# Mutating a minibinder against a MarR family regulator

The target was a DNA-binding MarR family transcriptional regulator from Microbacteriaceae.

Target sequence: MESVDEGQVRLLTFVRLSPGVTVSKLARLVRATPAATRRQVEALEAQGLLERRNHPDHPNANELHVTAAGVDVLTSEA

Starting minibinder sequence: MSIIEALEKLMKVNRSFDKAVSEASDEESIKKAEKLSKLEKKLIKELKESDELSKIHKSMVDSIQEENKKLEKKLKKLKKQ

Computed backbone of the complex, before any changes:
């Protein structure tokens, strides 16, 4: 928790439990604007806790996944 | 079924319900969405009855319940058209 706040842990947990979730769906789940959610996702990506996976056939498809480092953060919260 | 497995199933059903509402147009597609909503509500109830949910997991279930309410409102509008 000391390196990520409670809202970031919650967001990571959503992605952990629903791999491949999009930013727009995530925004609805956390009840925030798409812009605010995108900023949080970008912050977590910058920390190496989330990654986007692009499909070559779907360049606008931004599927979110938790990295190994992100999983480590979530297990230390247990 | 573990708490984590139940949460994973809830997330899958929520995604299916969301998609089903977005695709709902005729009576058959509306019934499909309603069936998914009932399943989602059952999973939410079962998770809320557990005293073993962490604070984070409780917050997630509450958020999904609110999303279910929003999607139900959309579905009710489609039935009234």
């Amino acid at each position: 928790m000391e390196s990520v706040d409670e809202g970031q842990v919650r967001l990571l947990t959503f992605v952990r439990l629903s791999p491949g979730v999009t930013v727009s769906k995530l925004a609805r789940l956390v009840r925030a604007t798409p812009a605010a959610t995108r900023r949080q996702v970008e912050a977590l990506e910058a920390q190496g806790l989330l990654e986007r996976r692009n499909h070559p056939d779907h360049p606008n498809a931004n599927e979110l996944h938790v990295t190994a480092a992100g999983v480590d953060v979530l297990t230390s919260e247990a | 079924m573990s708490i984590i497995e139940a949460l994973e199933k809830l997330m899958k059903v929520n995604r299916s319900f969301d998609k089903a509402v977005s695709e709902a147009s005729d009576e058959e597609s509306i019934k499909k969405a309603e069936k998914l909503s009932k399943l989602e509500k059952k999973l939410i109830k079962e998770l809320k009855e557990s005293d073993e949910l962490s604070k984070i997991h409780k917050s997630m279930v509450d958020s999904i319940q609110e999303e279910n309410k929003k999607l139900e409102k959309k579905l009710k509008k489609l039935k009234k058209q």

Every structure and binding outcome described here was predicted by computation, and none was measured.

## Step 1: N14V, R15W and M60Y

Against this target, N14V, R15W and M60Y together were predicted to be strongly unfavorable. In the starting binder, Asn14 on helix 1 hydrogen-bonded to target Lys25, and its neighbor Arg15 to target Ser18 and the backbone of Pro19. Binder Met60, on helix 3, lay against target Thr13, Phe14 and Leu17.

The variant could not be placed reliably on the target. Lost hydrogen bonds or a rigid ring crowding the methionine's space could have been responsible, but the mutations were not separated. The starting design was kept.

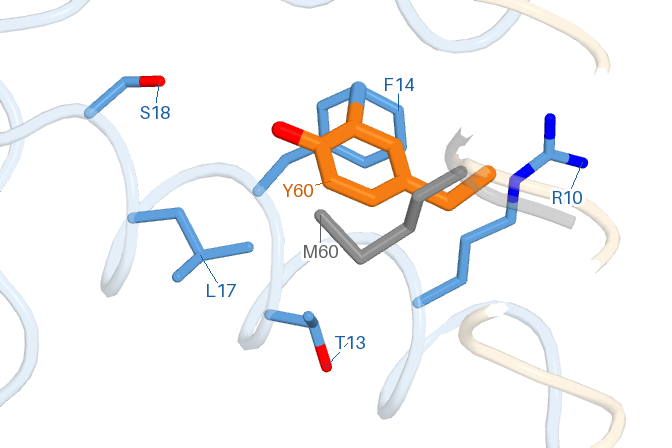
M60Y, with the old side chain in gray, the new one in orange, and target Arg10, Thr13, Phe14, Leu17 and Ser18 in blue. In every panel, a dashed line is a polar contact in that particular model; the text counts only contacts that most of the models share.

## Step 2: L7I, I56T and S63I

With L7I, I56T and S63I introduced, the binder's predicted affinity fell sharply. Binder Leu7 had rested on target Leu17, while on helix 3 Ile56 had leaned on target Arg10 and Thr13, and Ser63 had hydrogen-bonded to that same arginine.

No convincing complex emerged. An isoleucine side chain cannot replace serine's hydrogen bond, threonine offers less nonpolar surface, and the change at position 7 moves a branch point, so any of them may have contributed. All were discarded.

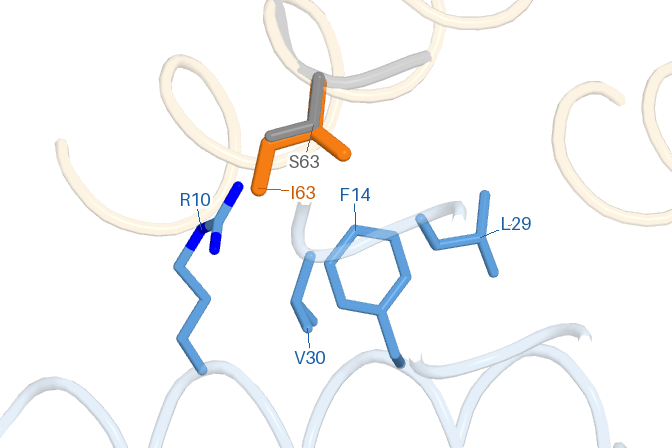
S63I laid onto the earlier design's pose, near target Arg10, Phe14, Leu29 and Val30.

## Step 3: I4E

Where I4E was made, the computed affinity was essentially preserved. Binder Ile4, near the beginning of helix 1, only grazed target Leu17, and glutamate did the same. A position so close to the rim can probably take a charge because water still reaches it. The starting design remained the best design so far.

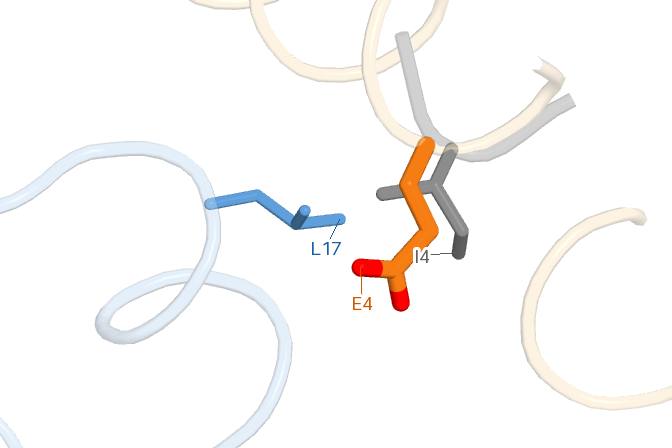
I4E beside target Leu17.

## Step 4: N14Y and I64L

The combination of N14Y and I64L was likely a major setback for modelled binding. Binder Asn14 had supplied a hydrogen bond to target Lys25, and binder Ile64 had sat against target Phe14.

The variant had no well-defined binding mode, leaving no new contacts to inspect. Tyrosine may have fitted poorly, or leucine's different branching may have spoiled the fit against the phenylalanine. Neither mutation was kept.

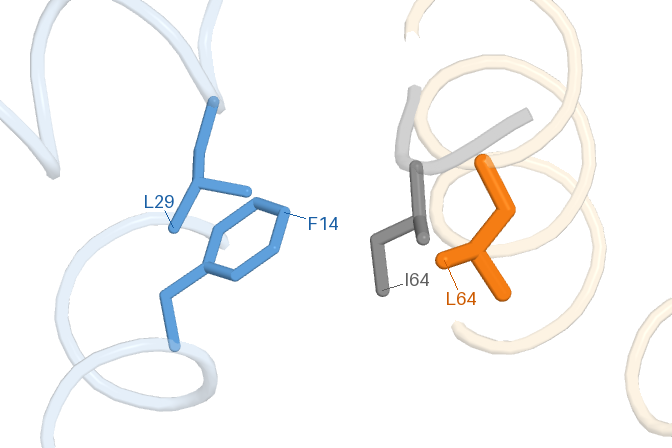
I64L superimposed on the earlier design's pose, with target Phe14 and Leu29.

## Step 5: N14S

The model suggested that N14S left affinity for the target lower than before. Here binder position 14 changed alone, and that was enough to make the binder's placement uncertain. Serine is shorter than asparagine, so it plausibly failed to reach target Lys25 while offering little surface in exchange. The starting design stood.

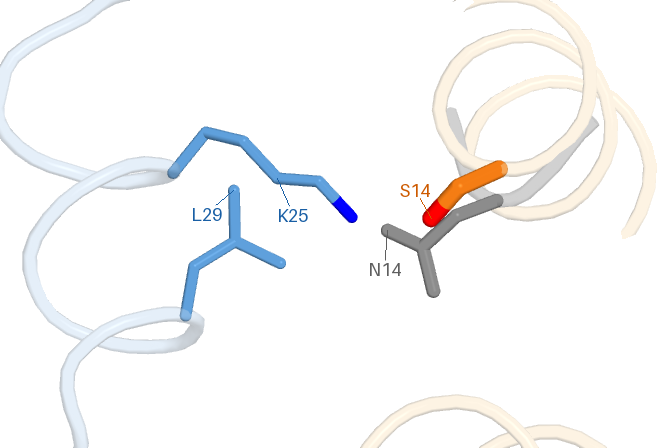
N14S with target Lys25 and Leu29.

## Step 6: I4E, N14W and E72V

For I4E, N14W and E72V, the prediction was favorable. Binder Trp14 gave up asparagine's hydrogen bond and spread across target Lys25, Arg28 and Leu29. Lysine and arginine have long aliphatic stems which, next to a leucine, can make a good bed for an indole ring. Binder position 4, previously just brushing target Leu17, now formed a salt bridge with target Arg16. Position 72 made no lasting contact before or after.

Since I4E alone had been neutral, tryptophan was the tempting explanation, but the salt bridge had not appeared in step 3 and may have helped here. All three mutations went forward in the new best design so far.

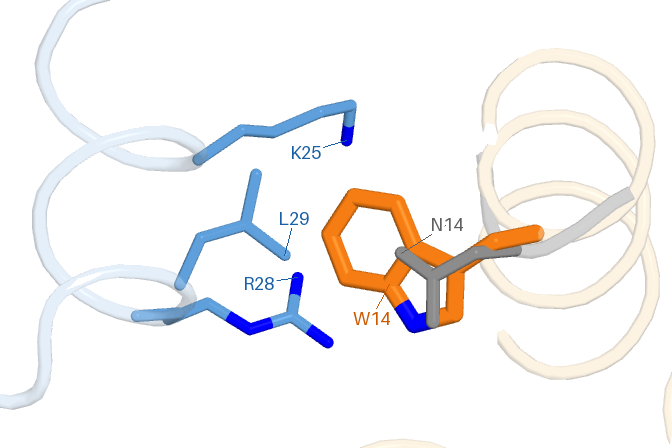
N14W with target Lys25, Arg28 and Leu29.

## Step 7: I56L

With I56L introduced, the predicted affinity for the target rose. In the best design so far, binder Ile56 had touched target Val9, Arg10 and Thr13. Leucine kept Arg10 and Thr13 but lost Val9, and binder Met60 also lost contact with target Leu17.

These contacts did not explain the gain. Leucine is generally more at home in a helix than beta-branched isoleucine, which may have benefited helix 3. The mutation was carried forward.

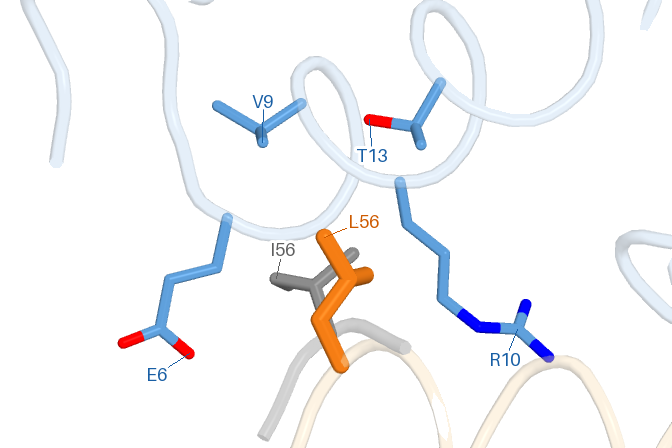
I56L among target Glu6, Val9, Arg10 and Thr13.

## Step 8: E8W and M60E

Where E8W and M60E were made, modelled affinity dropped steeply. Binder Glu8 had lain against target Leu17, and binder Met60 against target Thr13 and Phe14. The variant found no dependable position on the target.

Burying a carboxylate beside a phenylalanine is usually costly, and tryptophan may have been too large for position 8. As in step 1, Met60 was not changed alone, so its share of the loss stayed uncertain. Both mutations were dropped.

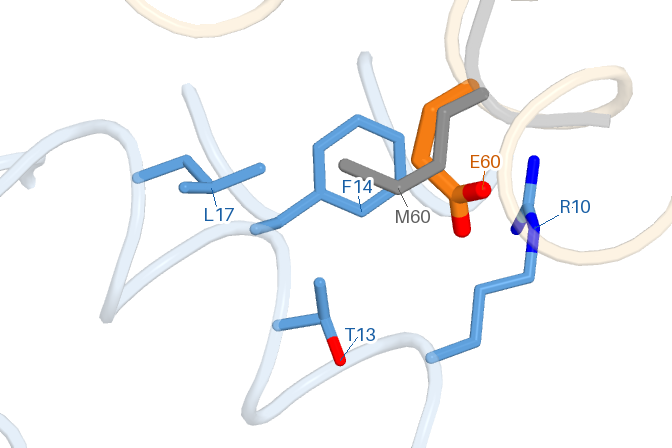
M60E laid onto the earlier design's pose, with target Arg10, Thr13, Phe14 and Leu17.

## Step 9: E8A and M11L

Pairing E8A with M11L was likely an improvement in predicted binding. Binder Ala8 still touched target Leu17, as glutamate had. Binder Leu11 retained methionine's contacts with target Phe14, Leu17 and Ser18 and also reached Leu29.

A branched leucine may have filled this largely hydrophobic patch more snugly, while alanine removed a charge from its edge and is a good helix former. The step did not show which mattered more. Both joined the best design so far.

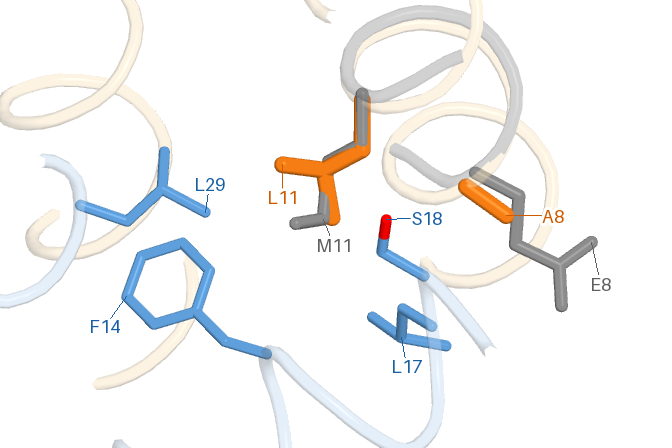
M11L and E8A with target Phe14, Leu17, Ser18 and Leu29.

## Step 10: K19N, E27K and E67D

The model suggested that K19N, E27K and E67D left affinity about where it was. Binder Asn19 gained a hydrogen bond to target Lys25 where lysine had made no persistent contact, and position 27 on helix 2 stayed out of the interface. Binder Asp67 kept glutamate's packing and salt bridge with target Arg28.

Meanwhile, binder Trp14 lost its contact with target Arg28, and binder Arg15 its contact with target Lys25. Gains and losses may have cancelled, and the mutations were not adopted.

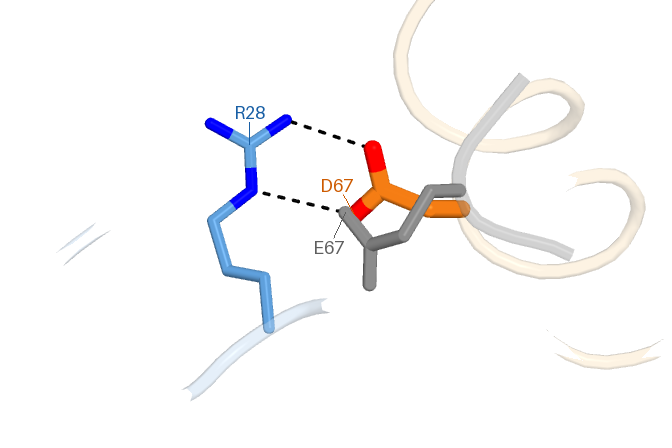
E67D beside target Arg28.

## Step 11: E67D

E67D on its own had no appreciable effect on predicted binding. The shorter acid again lay against target Arg28 and paired with its charge, suggesting that either length would serve.

The surroundings shifted, however. Binder Ser63 met target Arg31, but binder Lys70 also came near that like charge. Binder Trp14 lost contact with target Arg28, and binder Arg15 with target Val21 and Lys25. Glu67 stayed in the best design so far.

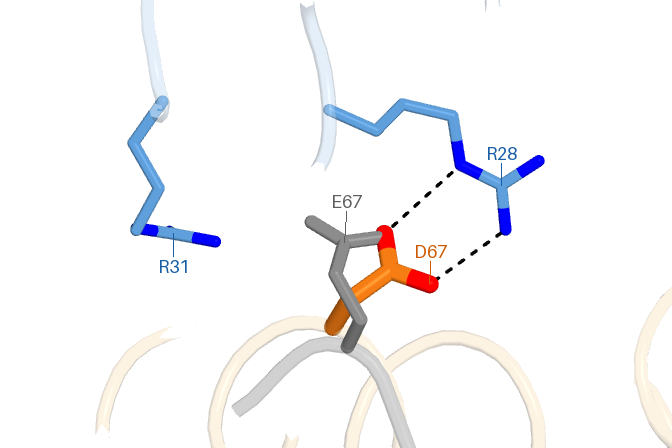
E67D with target Arg28 and Arg31.

## Step 12: D18F, E67Q and L71W

With D18F, E67Q and L71W introduced, computed affinity fell a long way. Binder Asp18 had formed salt bridges with target Lys25 and Arg28. Binder Glu67 had also paired with that arginine, which binder Leu71 only skimmed.

The resulting complex was too uncertain to interpret. Removing the acids facing this basic patch was a plausible cause, although the new aromatic bulk could also have interfered. The variant was set aside.

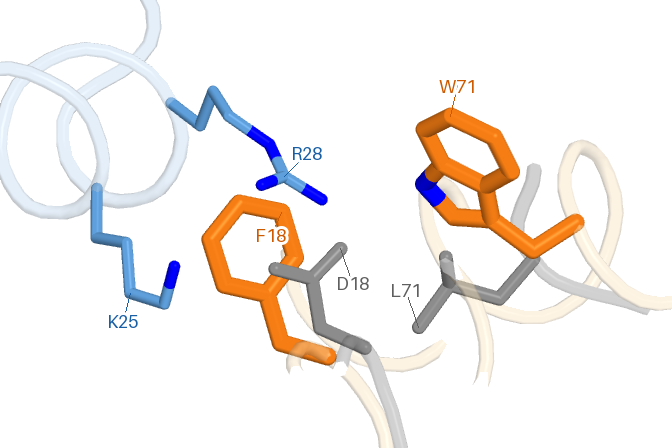
D18F and L71W placed on the earlier design's pose, with target Lys25 and Arg28.

## Step 13: K35R

Where K35R was made, the binder's expected affinity was about unchanged. Position 35 lay on helix 2, and neither lysine nor arginine engaged the target consistently. The swap also preserved the charge, so there was little reason for a difference. It was not retained.

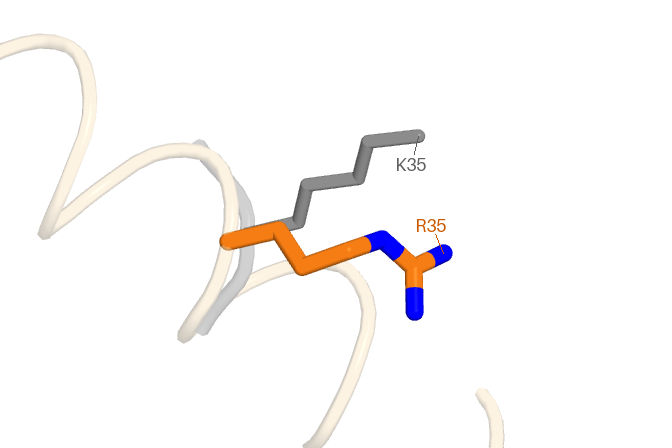
K35R, with no target residue near enough to be drawn.

## Step 14: L7R and A8V

L7R with A8V was likely a severe setback for predicted affinity. Binder Leu7 and Ala8 had both nestled against target Leu17, and after their replacement the binder had no reliable placement. Arginine would bring a charge to a nonpolar contact, while valine is wider than alanine and less suited to a helix. Either could have done the damage, and neither was kept.

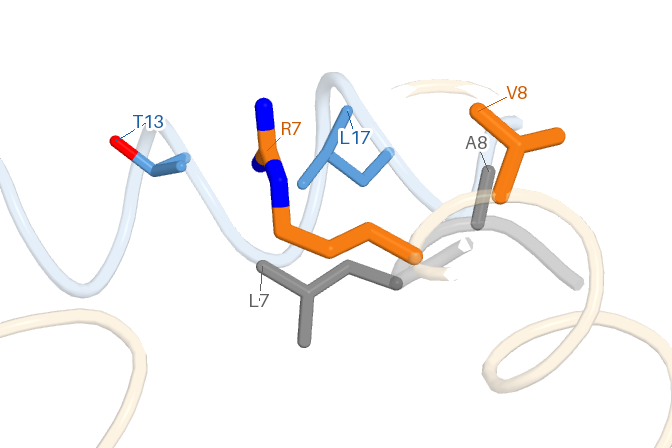
L7R and A8V overlaid on the earlier design's pose, with target Thr13 and Leu17.

## Step 15: K77R and K80A

According to the model, K77R and K80A left affinity roughly where it had been. Both positions lay at the far end of binder helix 3, without sustained target contact in either version, which probably explained why even losing a charge mattered little. The best design so far was unchanged.

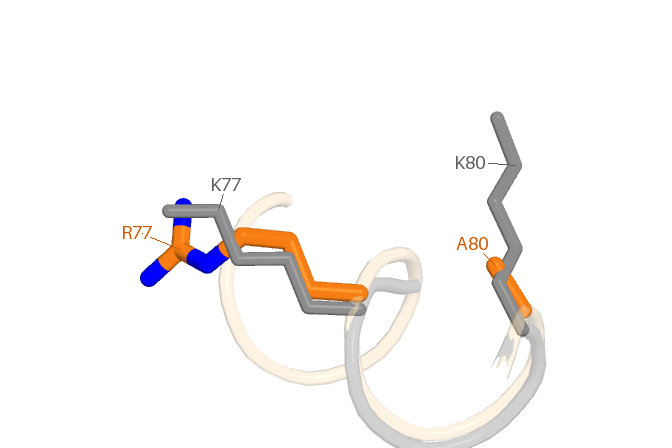
K77R and K80A, with no target residue close enough to show.

## Step 16: L11M and W14N

L11M and W14N, which restored the starting residues, were computed to be unfavorable. Binder Met11 still met target Phe14, Leu17 and Ser18, but not Leu29. Binder Asn14 recovered its hydrogen bond to target Lys25 at the expense of tryptophan's broad contact with Lys25, Arg28 and Leu29. Binder Arg15 also came away from target Lys25, and binder Lys70 approached the like-charged target Arg31.

Because the binder still carried Glu4, Ala8 and Leu56, this supported the value of Leu11 and Trp14 as a pair, perhaps through their shared cover of target Leu29. The reversions were rejected.

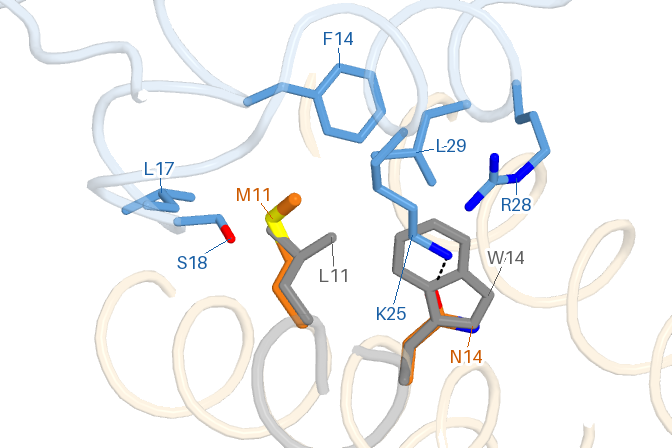
L11M and W14N with target Phe14, Leu17, Ser18, Lys25, Arg28 and Leu29.

## Step 17: D18A

With D18A introduced, predicted affinity fell drastically. Alanine could not reproduce the salt bridges from binder Asp18 to target Lys25 and Arg28, and no credible binding mode remained. Unlike step 12, this changed the aspartate alone and added no bulk, pointing to its charge pairing as an anchor of the interface. Asp18 was kept.

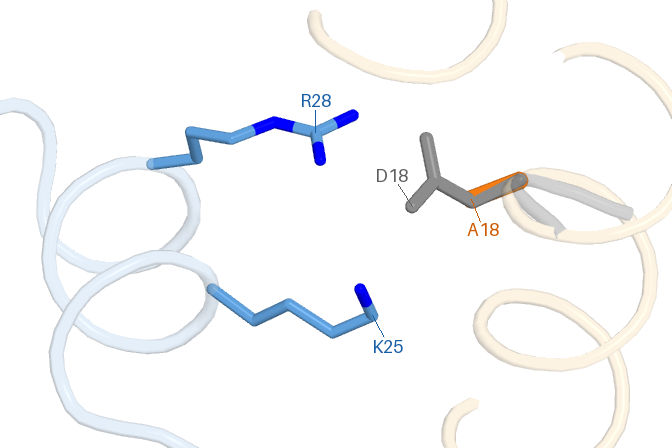
D18A laid onto the earlier design's pose, with target Lys25 and Arg28.

## The final design and what the target wants

The best design overall came from step 9 and was predicted to bind far better than the start, with a confidently modelled interface. It carried I4E, E8A, M11L, N14W, I56L and E72V.

Final sequence: MSIEEALAKLLKVWRSFDKAVSEASDEESIKKAEKLSKLEKKLIKELKESDELSKLHKSMVDSIQEENKKLVKKLKKLKKQ

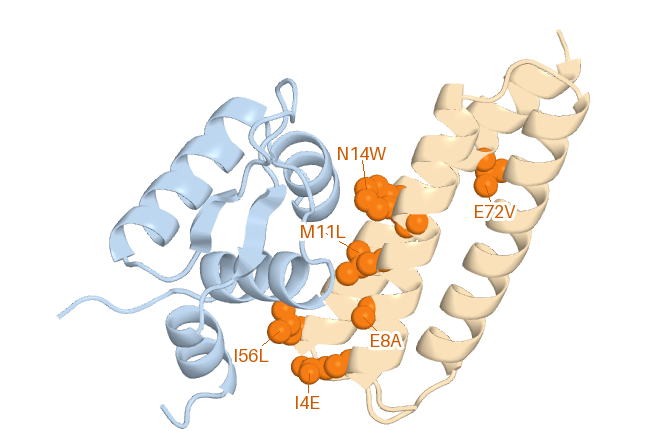
The whole final complex, with the target in pale blue, the binder in pale orange and side chains that differ from the start as orange spheres.

The predictions favored a binder that used helices 1 and 3 to cover a hydrophobic patch and meet the basic residues around it. Binder Leu7, Ala8, Leu11, Met60 and Ile64 supplied nonpolar side chains around target Phe14 and Leu17. Tryptophan at binder position 14 extended that cover across target Lys25, Arg28 and Leu29, and leucine was preferred to isoleucine at binder position 56, beside target Arg10 and Thr13.

Among polar contacts, the clearest preference was for an acid at binder position 18, facing target Lys25 and Arg28. Either acid served at position 67. The favored design also paired its Glu4 with target Arg16, hydrogen-bonded its Arg15 to the target's Ser18–Gly20 loop, and used Ser59 and Ser63 to hold target Arg10, although none of these was shown to help on its own.

The predictions argued most directly against alanine at binder position 18 and serine at 14. They also disfavored combinations that put charge at 7 or 60, or aromatic bulk at 8, 15 or 60, with the individual blame unresolved. Changes away from the interface, at binder positions 35, 77 and 80, offered no predicted gain.